# Mutations in a minibinder against serine O-acetyltransferase

The target is serine O-acetyltransferase from Bacteroidota, possibly a single domain of it.

Target sequence: MCYPIDKYFIIDIHTKLGKGVQLAHPYSTILNAESIGENLYVNHLVTVGEKNGKKPRLGDNVQLHAGCMIIGGITIGSNVEIGAGAVVVKDVPNNAIVVGNPSRVIAYKS

Starting binder sequence: DESRHSSLQLEFILLDDGREYEVRIEVNDGLVVYAENPAVSARPISASGNEFEFTATLDGFTYDWRFNARTGILIVDSRTDRRSDRQ

All structures and binding changes described here are computed predictions, not laboratory measurements.

1. The first candidate puts aspartate in place of binder Ile13 and alanine in place of Asp16, both on strand 1. Ile13 rests against target Tyr8 and Ile10 and pairs its backbone with Phe9 and Ile11; Asp16 touches the target's own Ile13. Under these mutations, predicted affinity goes down, and no reliable pose emerges. Putting a charge into a nonpolar contact is a plausible cause, though the two effects cannot be separated.

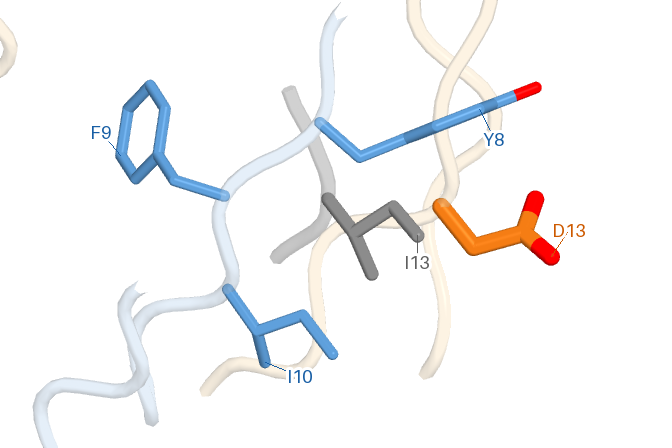
Aspartate (orange) in place of binder Ile13 (gray), overlaid on the earlier pose, with target Tyr8, Phe9 and Ile10 (blue). Only one of the repeated predictions is pictured each time, with dashes for its possible hydrogen bonds; the text goes by what most predictions agree on, which may be fewer bonds.

2. Tyrosine goes in place of binder Leu14, which contacts target Ile13, and leucine in place of Ile73, a strand 7 residue grazing target Gln22 and Leu23. If both are introduced, modelled binding is impaired. The binder's placement becomes uncertain, so the contacts offer no explanation.

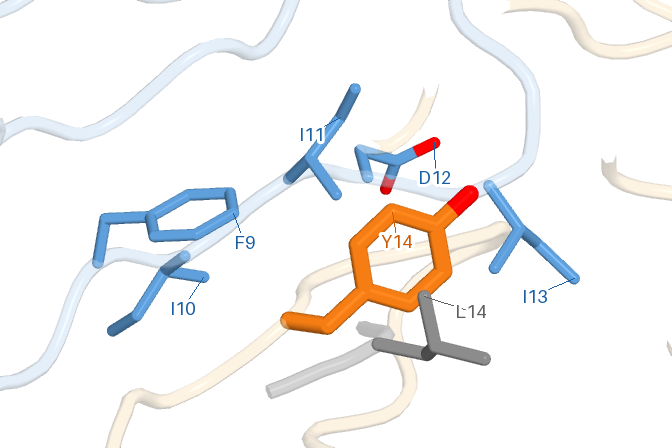
Tyrosine in place of binder Leu14, overlaid on the earlier pose beside target Phe9 through Ile13.

3. Next come glycine in place of binder Leu14, beside target Ile13, and aspartate in place of Glu22, which brushes target Tyr8 from strand 2. Built from the baseline, still the starting design, this candidate is the weaker predicted binder. It finds no convincing pose; glycine, a poor strand former, may loosen strand 1.

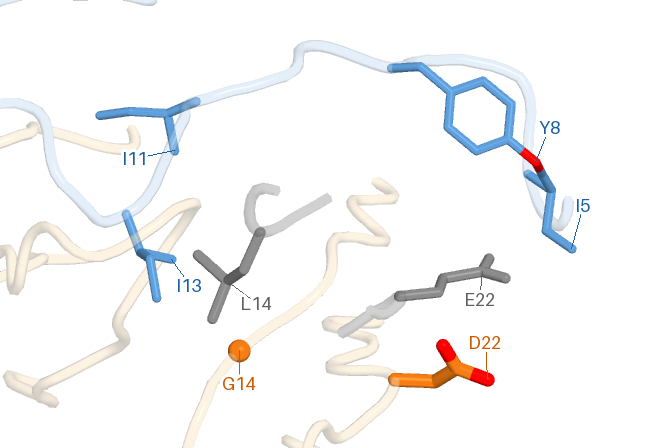
Glycine and aspartate in place of binder Leu14 and Glu22, overlaid on the earlier pose near target Tyr8 and Ile13.

4. Glutamate goes in place of binder Ser78, on strand 7, where the serine only just reaches target Leu17. The computed effect on binding is unfavorable. There is no trustworthy pose to inspect, but a long, charged side chain may fit poorly beside that leucine.

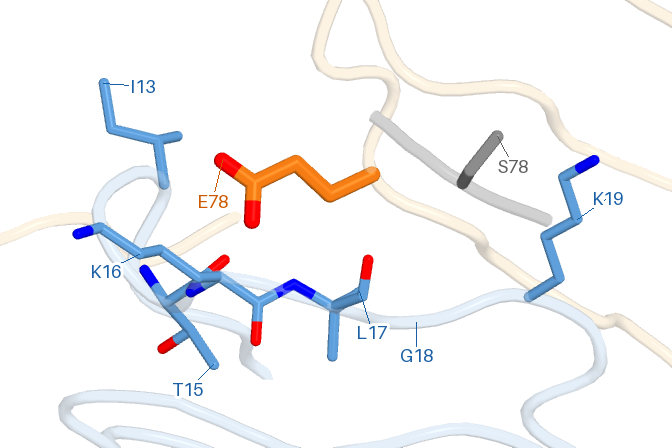
Glutamate in place of binder Ser78, overlaid on the earlier pose with target Thr15 through Lys19.

5. Isoleucine goes in place of binder Val76, a strand 7 residue that touches target Leu23 and makes backbone hydrogen bonds with Gly20 and Val21. Under this mutation, predicted affinity rises sharply, and the candidate becomes the baseline. Ile76 contacts target Phe9, Leu17, Val21 and Leu23, keeping the backbone bond to Val21. Elsewhere, binder Phe12 reaches target Tyr8, and binder Glu20 forms a salt bridge with target Lys7. The extra carbon probably fills a hydrophobic hollow while preserving the beta branching that suits a strand.

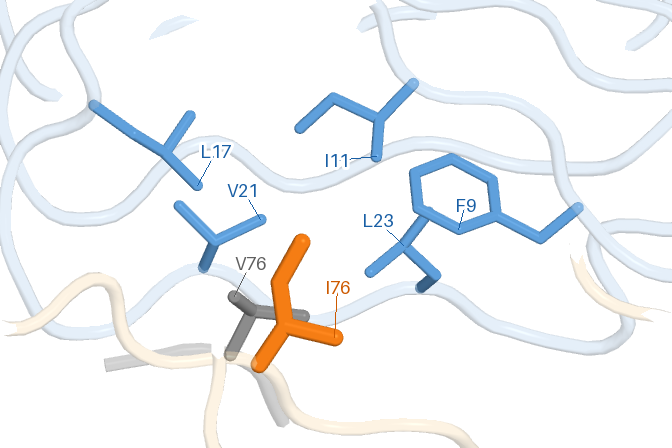
Isoleucine in place of binder Val76, among target Phe9, Ile11, Leu17, Val21 and Leu23.

6. Leucine goes in place of binder Phe67, which leans on target Tyr8 from strand 6. If this mutation is made, binding is expected to suffer. Leu67 holds no steady target contact, and binder Leu10 also loses Tyr8, although binder Glu11 gains side-chain contact with it. Leucine seems to lack the reach and flat face of the ring.

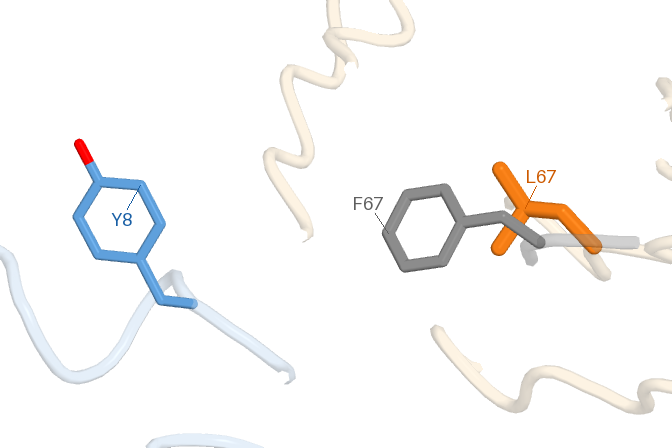
Leucine in place of binder Phe67, with target Tyr8.

7. Isoleucine goes in place of binder Leu74, on strand 7, which lies against target Phe9 and Leu23 and pairs its backbone with the latter. Compared with the baseline, this is the weaker binder in the prediction. Ile74 keeps the same partners, so the local contacts do not explain it. Moving the branch point may disturb the wider fit, since the salt bridge to target Lys7 and contacts with Tyr8 and His14 drop away.

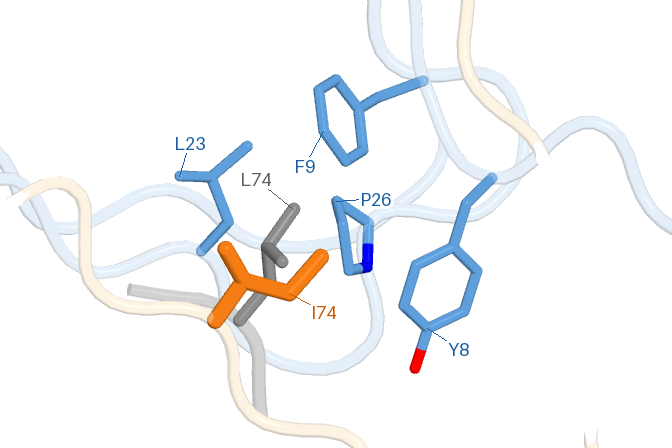
Isoleucine in place of binder Leu74, with target Tyr8, Phe9, Leu23 and Pro26.

8. This candidate has aspartate in place of binder Glu11 and proline in place of Asp77. Glu11, on strand 1, touches target Ile5 and pairs with the Tyr8 backbone; Asp77, on strand 7, hydrogen-bonds to the backbone of target Gly20. The modelled effect on binding is strongly unfavorable, with no dependable pose. Proline lacks an amide hydrogen and could distort the strand beside binder Ile76, though the shorter Asp11 may contribute.

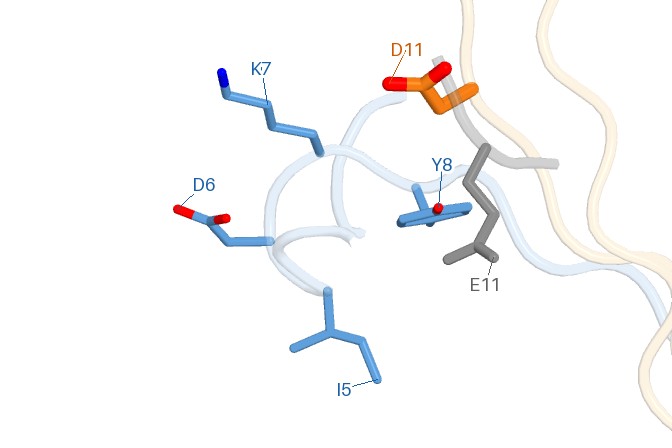
Aspartate in place of binder Glu11, with target Ile5 through Tyr8.

9. Aspartate goes in place of binder Leu15, on strand 1, which sits against target Ile10 and Asp12 and pairs its backbone with Ile11 and Ile13. Under this mutation, computed affinity falls steeply. The backbone bonds survive, but the side-chain packing is gone, and binder Asp15 and Asp17 both lie near target Asp12. Lost hydrophobic contact and charge repulsion probably act together.

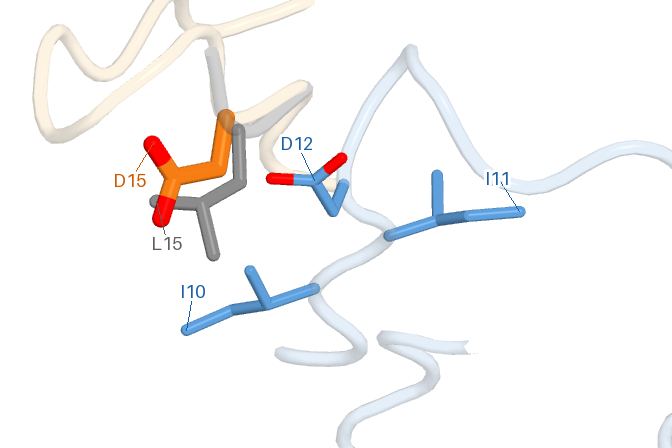
Aspartate in place of binder Leu15, with target Ile10, Ile11 and Asp12.

10. Phenylalanine now goes in place of the same binder Leu15, and valine in place of Glu20, the strand 2 partner of target Lys7. If both are introduced, predicted binding is severely impaired. The pose shifts: Phe15 meets target Met1, Val20 has no stable partner, and strand 1 loses contacts with target Tyr8. The ring may be too bulky for the leucine's site, but the salt bridge is removed at the same time.

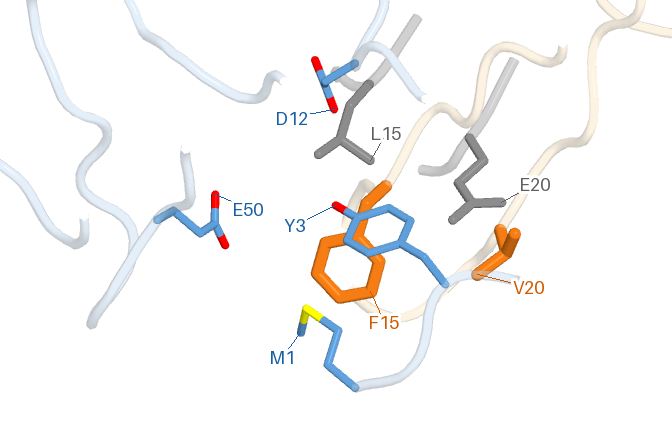
Phenylalanine and valine in place of binder Leu15 and Glu20, with the old binder overlaid on the new pose near target Met1, Tyr3, Asp12 and Glu50.

11. Valine goes in place of binder Glu11, beside target Ile5 and Tyr8, and tyrosine in place of Phe12, which nestles against target Tyr8 and Phe9. Built from the baseline, this candidate is predicted to be a much weaker binder. Its pose is unresolved. A hydroxyl buried among aromatic rings could be costly, as could losing the long glutamate.

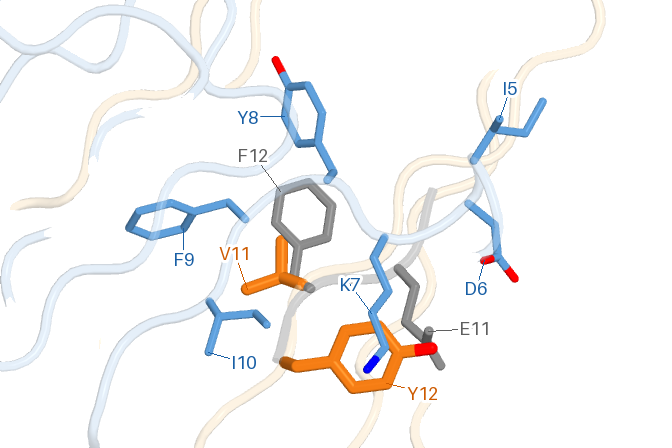
Valine and tyrosine in place of binder Glu11 and Phe12, with target Ile5 through Ile10.

12. Valine goes in place of binder Ile13, and histidine in place of Gly72 on strand 7. Ile13 touches target Ile10 and pairs with Phe9 and Ile11; Gly72 bonds through its backbone to target Tyr8 and His25. The predicted effect on binding is favorable, and both mutations enter the baseline. Val13 keeps the isoleucine's contacts and adds target Lys7. His72 retains the backbone bond to target His25 and lays its ring against His25 and Tyr27. That added surface is an appealing explanation, but neither mutation is tested alone.

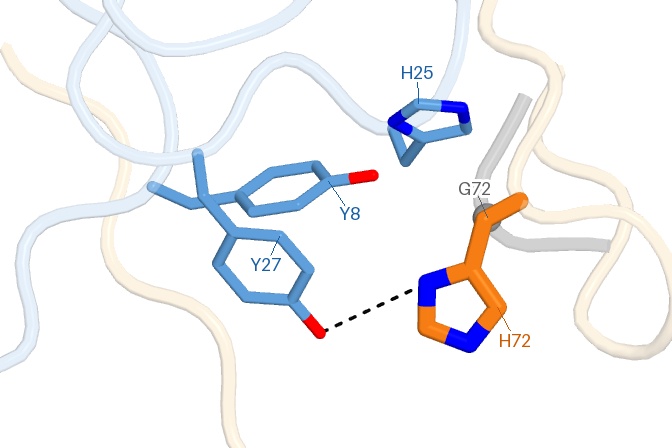
Histidine in place of binder Gly72, with target Tyr8, His25 and Tyr27.

13. Methionine goes in place of binder Phe61, which covers target Ile13 and His14 from strand 6, and threonine in place of Ser78, now against target Leu17. Under this pair, expected affinity drops sharply. Met61 makes no lasting contact, Thr78 meets target Gly18 and Lys19, and binder Tyr63 trades contacts with target Ile11 and Ile13 for Leu17. Losing the rigid ring, adding a branch at 78, or both may unsettle this end of the interface.

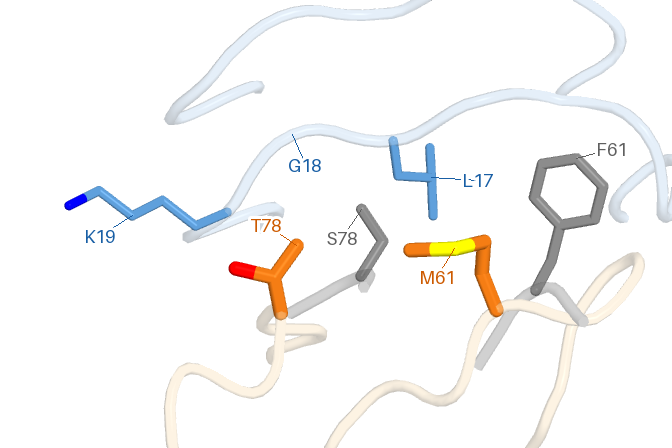
Methionine and threonine in place of binder Phe61 and Ser78, with the old binder overlaid on the new pose near target Leu17, Gly18 and Lys19.

14. On strand 1, glutamate goes in place of binder Leu10 and phenylalanine in place of Glu11. Leu10 contacts target Tyr8 and Tyr27; Glu11 lies along target Lys7 and pairs with the Tyr8 backbone. If these are introduced, modelled binding is greatly impaired, and no clear pose remains. Reversing the nonpolar and polar pattern would plausibly put a charge against the tyrosines and remove an acid from beside the lysine.

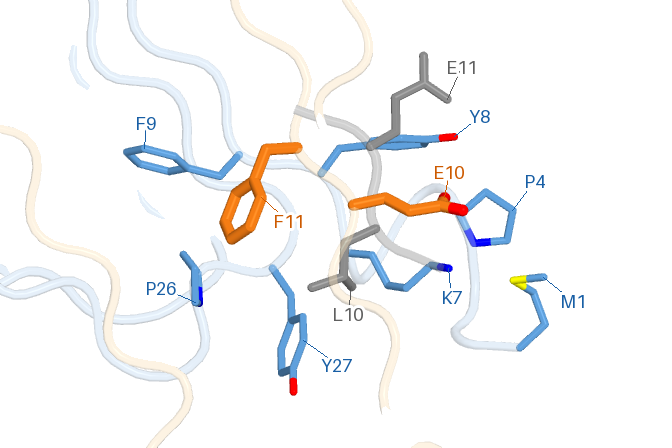
Glutamate and phenylalanine in place of binder Leu10 and Glu11, with target Lys7, Tyr8, Phe9 and Tyr27.

15. Asparagine goes in place of binder Leu14, now only skimming target Ile11 and Ile13, and valine in place of Phe61, the ring against target Ile13 and His14. Relative to the baseline, this is a far weaker predicted binder, and it cannot be placed with confidence. Valine may be too short to replace the ring, and asparagine is a poor strand former.

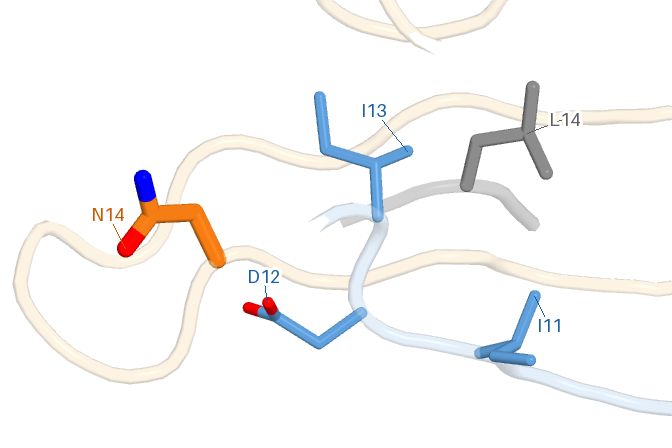
Asparagine in place of binder Leu14, overlaid on the earlier pose with target Ile11, Asp12 and Ile13.

16. Threonine goes in place of binder Ile75, on strand 7, which makes glancing contact with target Val21. The computed effect on binding is unfavorable. Thr75 touches just as lightly, but binder Ile76 loses target Phe9, binder Ser78 loses target Leu17, and the salt bridge to target Lys7 disappears. The effect seems indirect, perhaps through the seating of the strand.

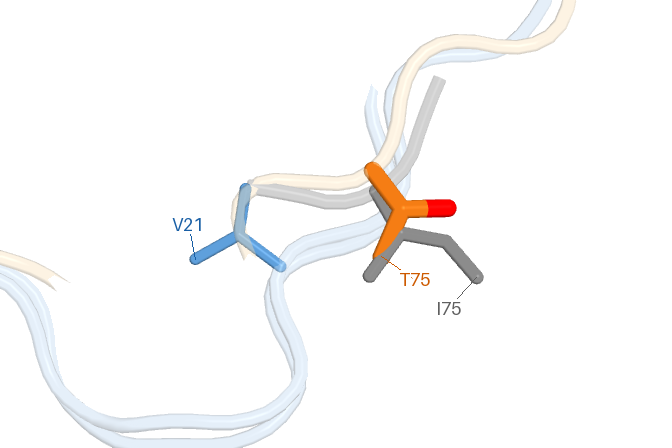
Threonine in place of binder Ile75, with target Val21.

17. Threonine in place of binder Ile75, near target Val21, is now combined with asparagine in place of Ile73, which rests on target Gln22 and Ala24. Under this pair, predicted affinity goes up, and both are kept. Asn73 hydrogen-bonds to the backbone of target His25, while Thr75 still only grazes Val21. Binder Leu74 gains packing with target Tyr8 and Phe9, and binder Leu15 with target Ile11, although Ile76 loses its backbone bond to target Val21. Since threonine alone is unfavorable, the gain probably comes from Asn73, at least alongside Thr75.

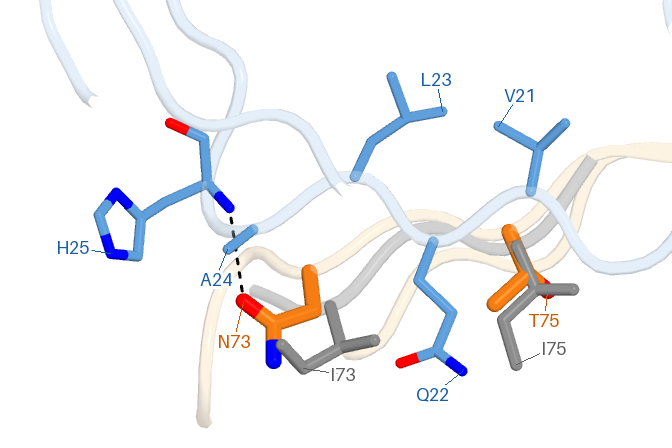
Asparagine and threonine in place of binder Ile73 and Ile75, with target Val21 through His25.

This last candidate is the best overall, carrying Val13, His72, Asn73, Thr75 and Ile76. It is predicted to bind far better than the start, with a confidently modelled interface.

Final binder sequence: DESRHSSLQLEFVLLDDGREYEVRIEVNDGLVVYAENPAVSARPISASGNEFEFTATLDGFTYDWRFNARTHNLTIDSRTDRRSDRQ

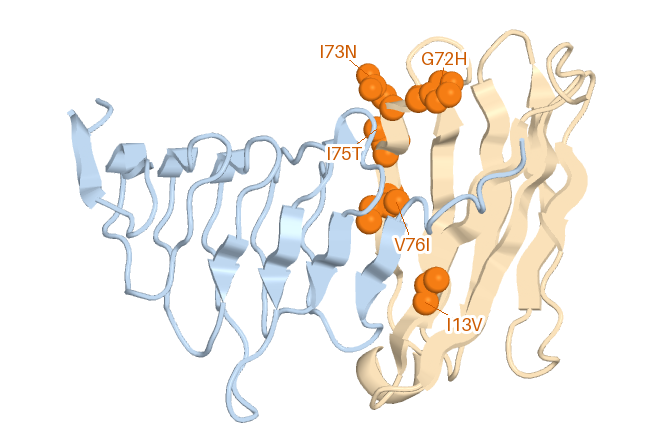
The final complex, with the target pale blue, the binder pale orange and side chains that differ from the start as orange spheres.

The predictions favor a binder that pairs backbones with two stretches of the target: strand 1 along target Tyr8 to Ile13, and strand 7 at target Leu23 and His25. That pairing needs closely fitted nonpolar side chains. Isoleucine is preferred at binder position 76, against target Phe9, Leu17, Val21 and Leu23, and leucine at binder positions 15 and 74. Binder Leu10 and Val13 extend this surface. The favored designs also keep phenylalanine at 12 and 67, against target Tyr8, and at 61, against target Ile13 and His14, though only position 67 is tested alone.

Near target His25 and Tyr27, the predictions favor histidine at 72 and a hydrogen-bonding asparagine at 73, each introduced with a second mutation. An acid near target Lys7 also recurs, with binder Glu22 finally taking over from Glu20. The predictions argue against acids at nonpolar contacts, especially beside target Asp12, and against removing the aromatic rings. More tentatively, they disfavor putting glycine or proline within the pairing strands.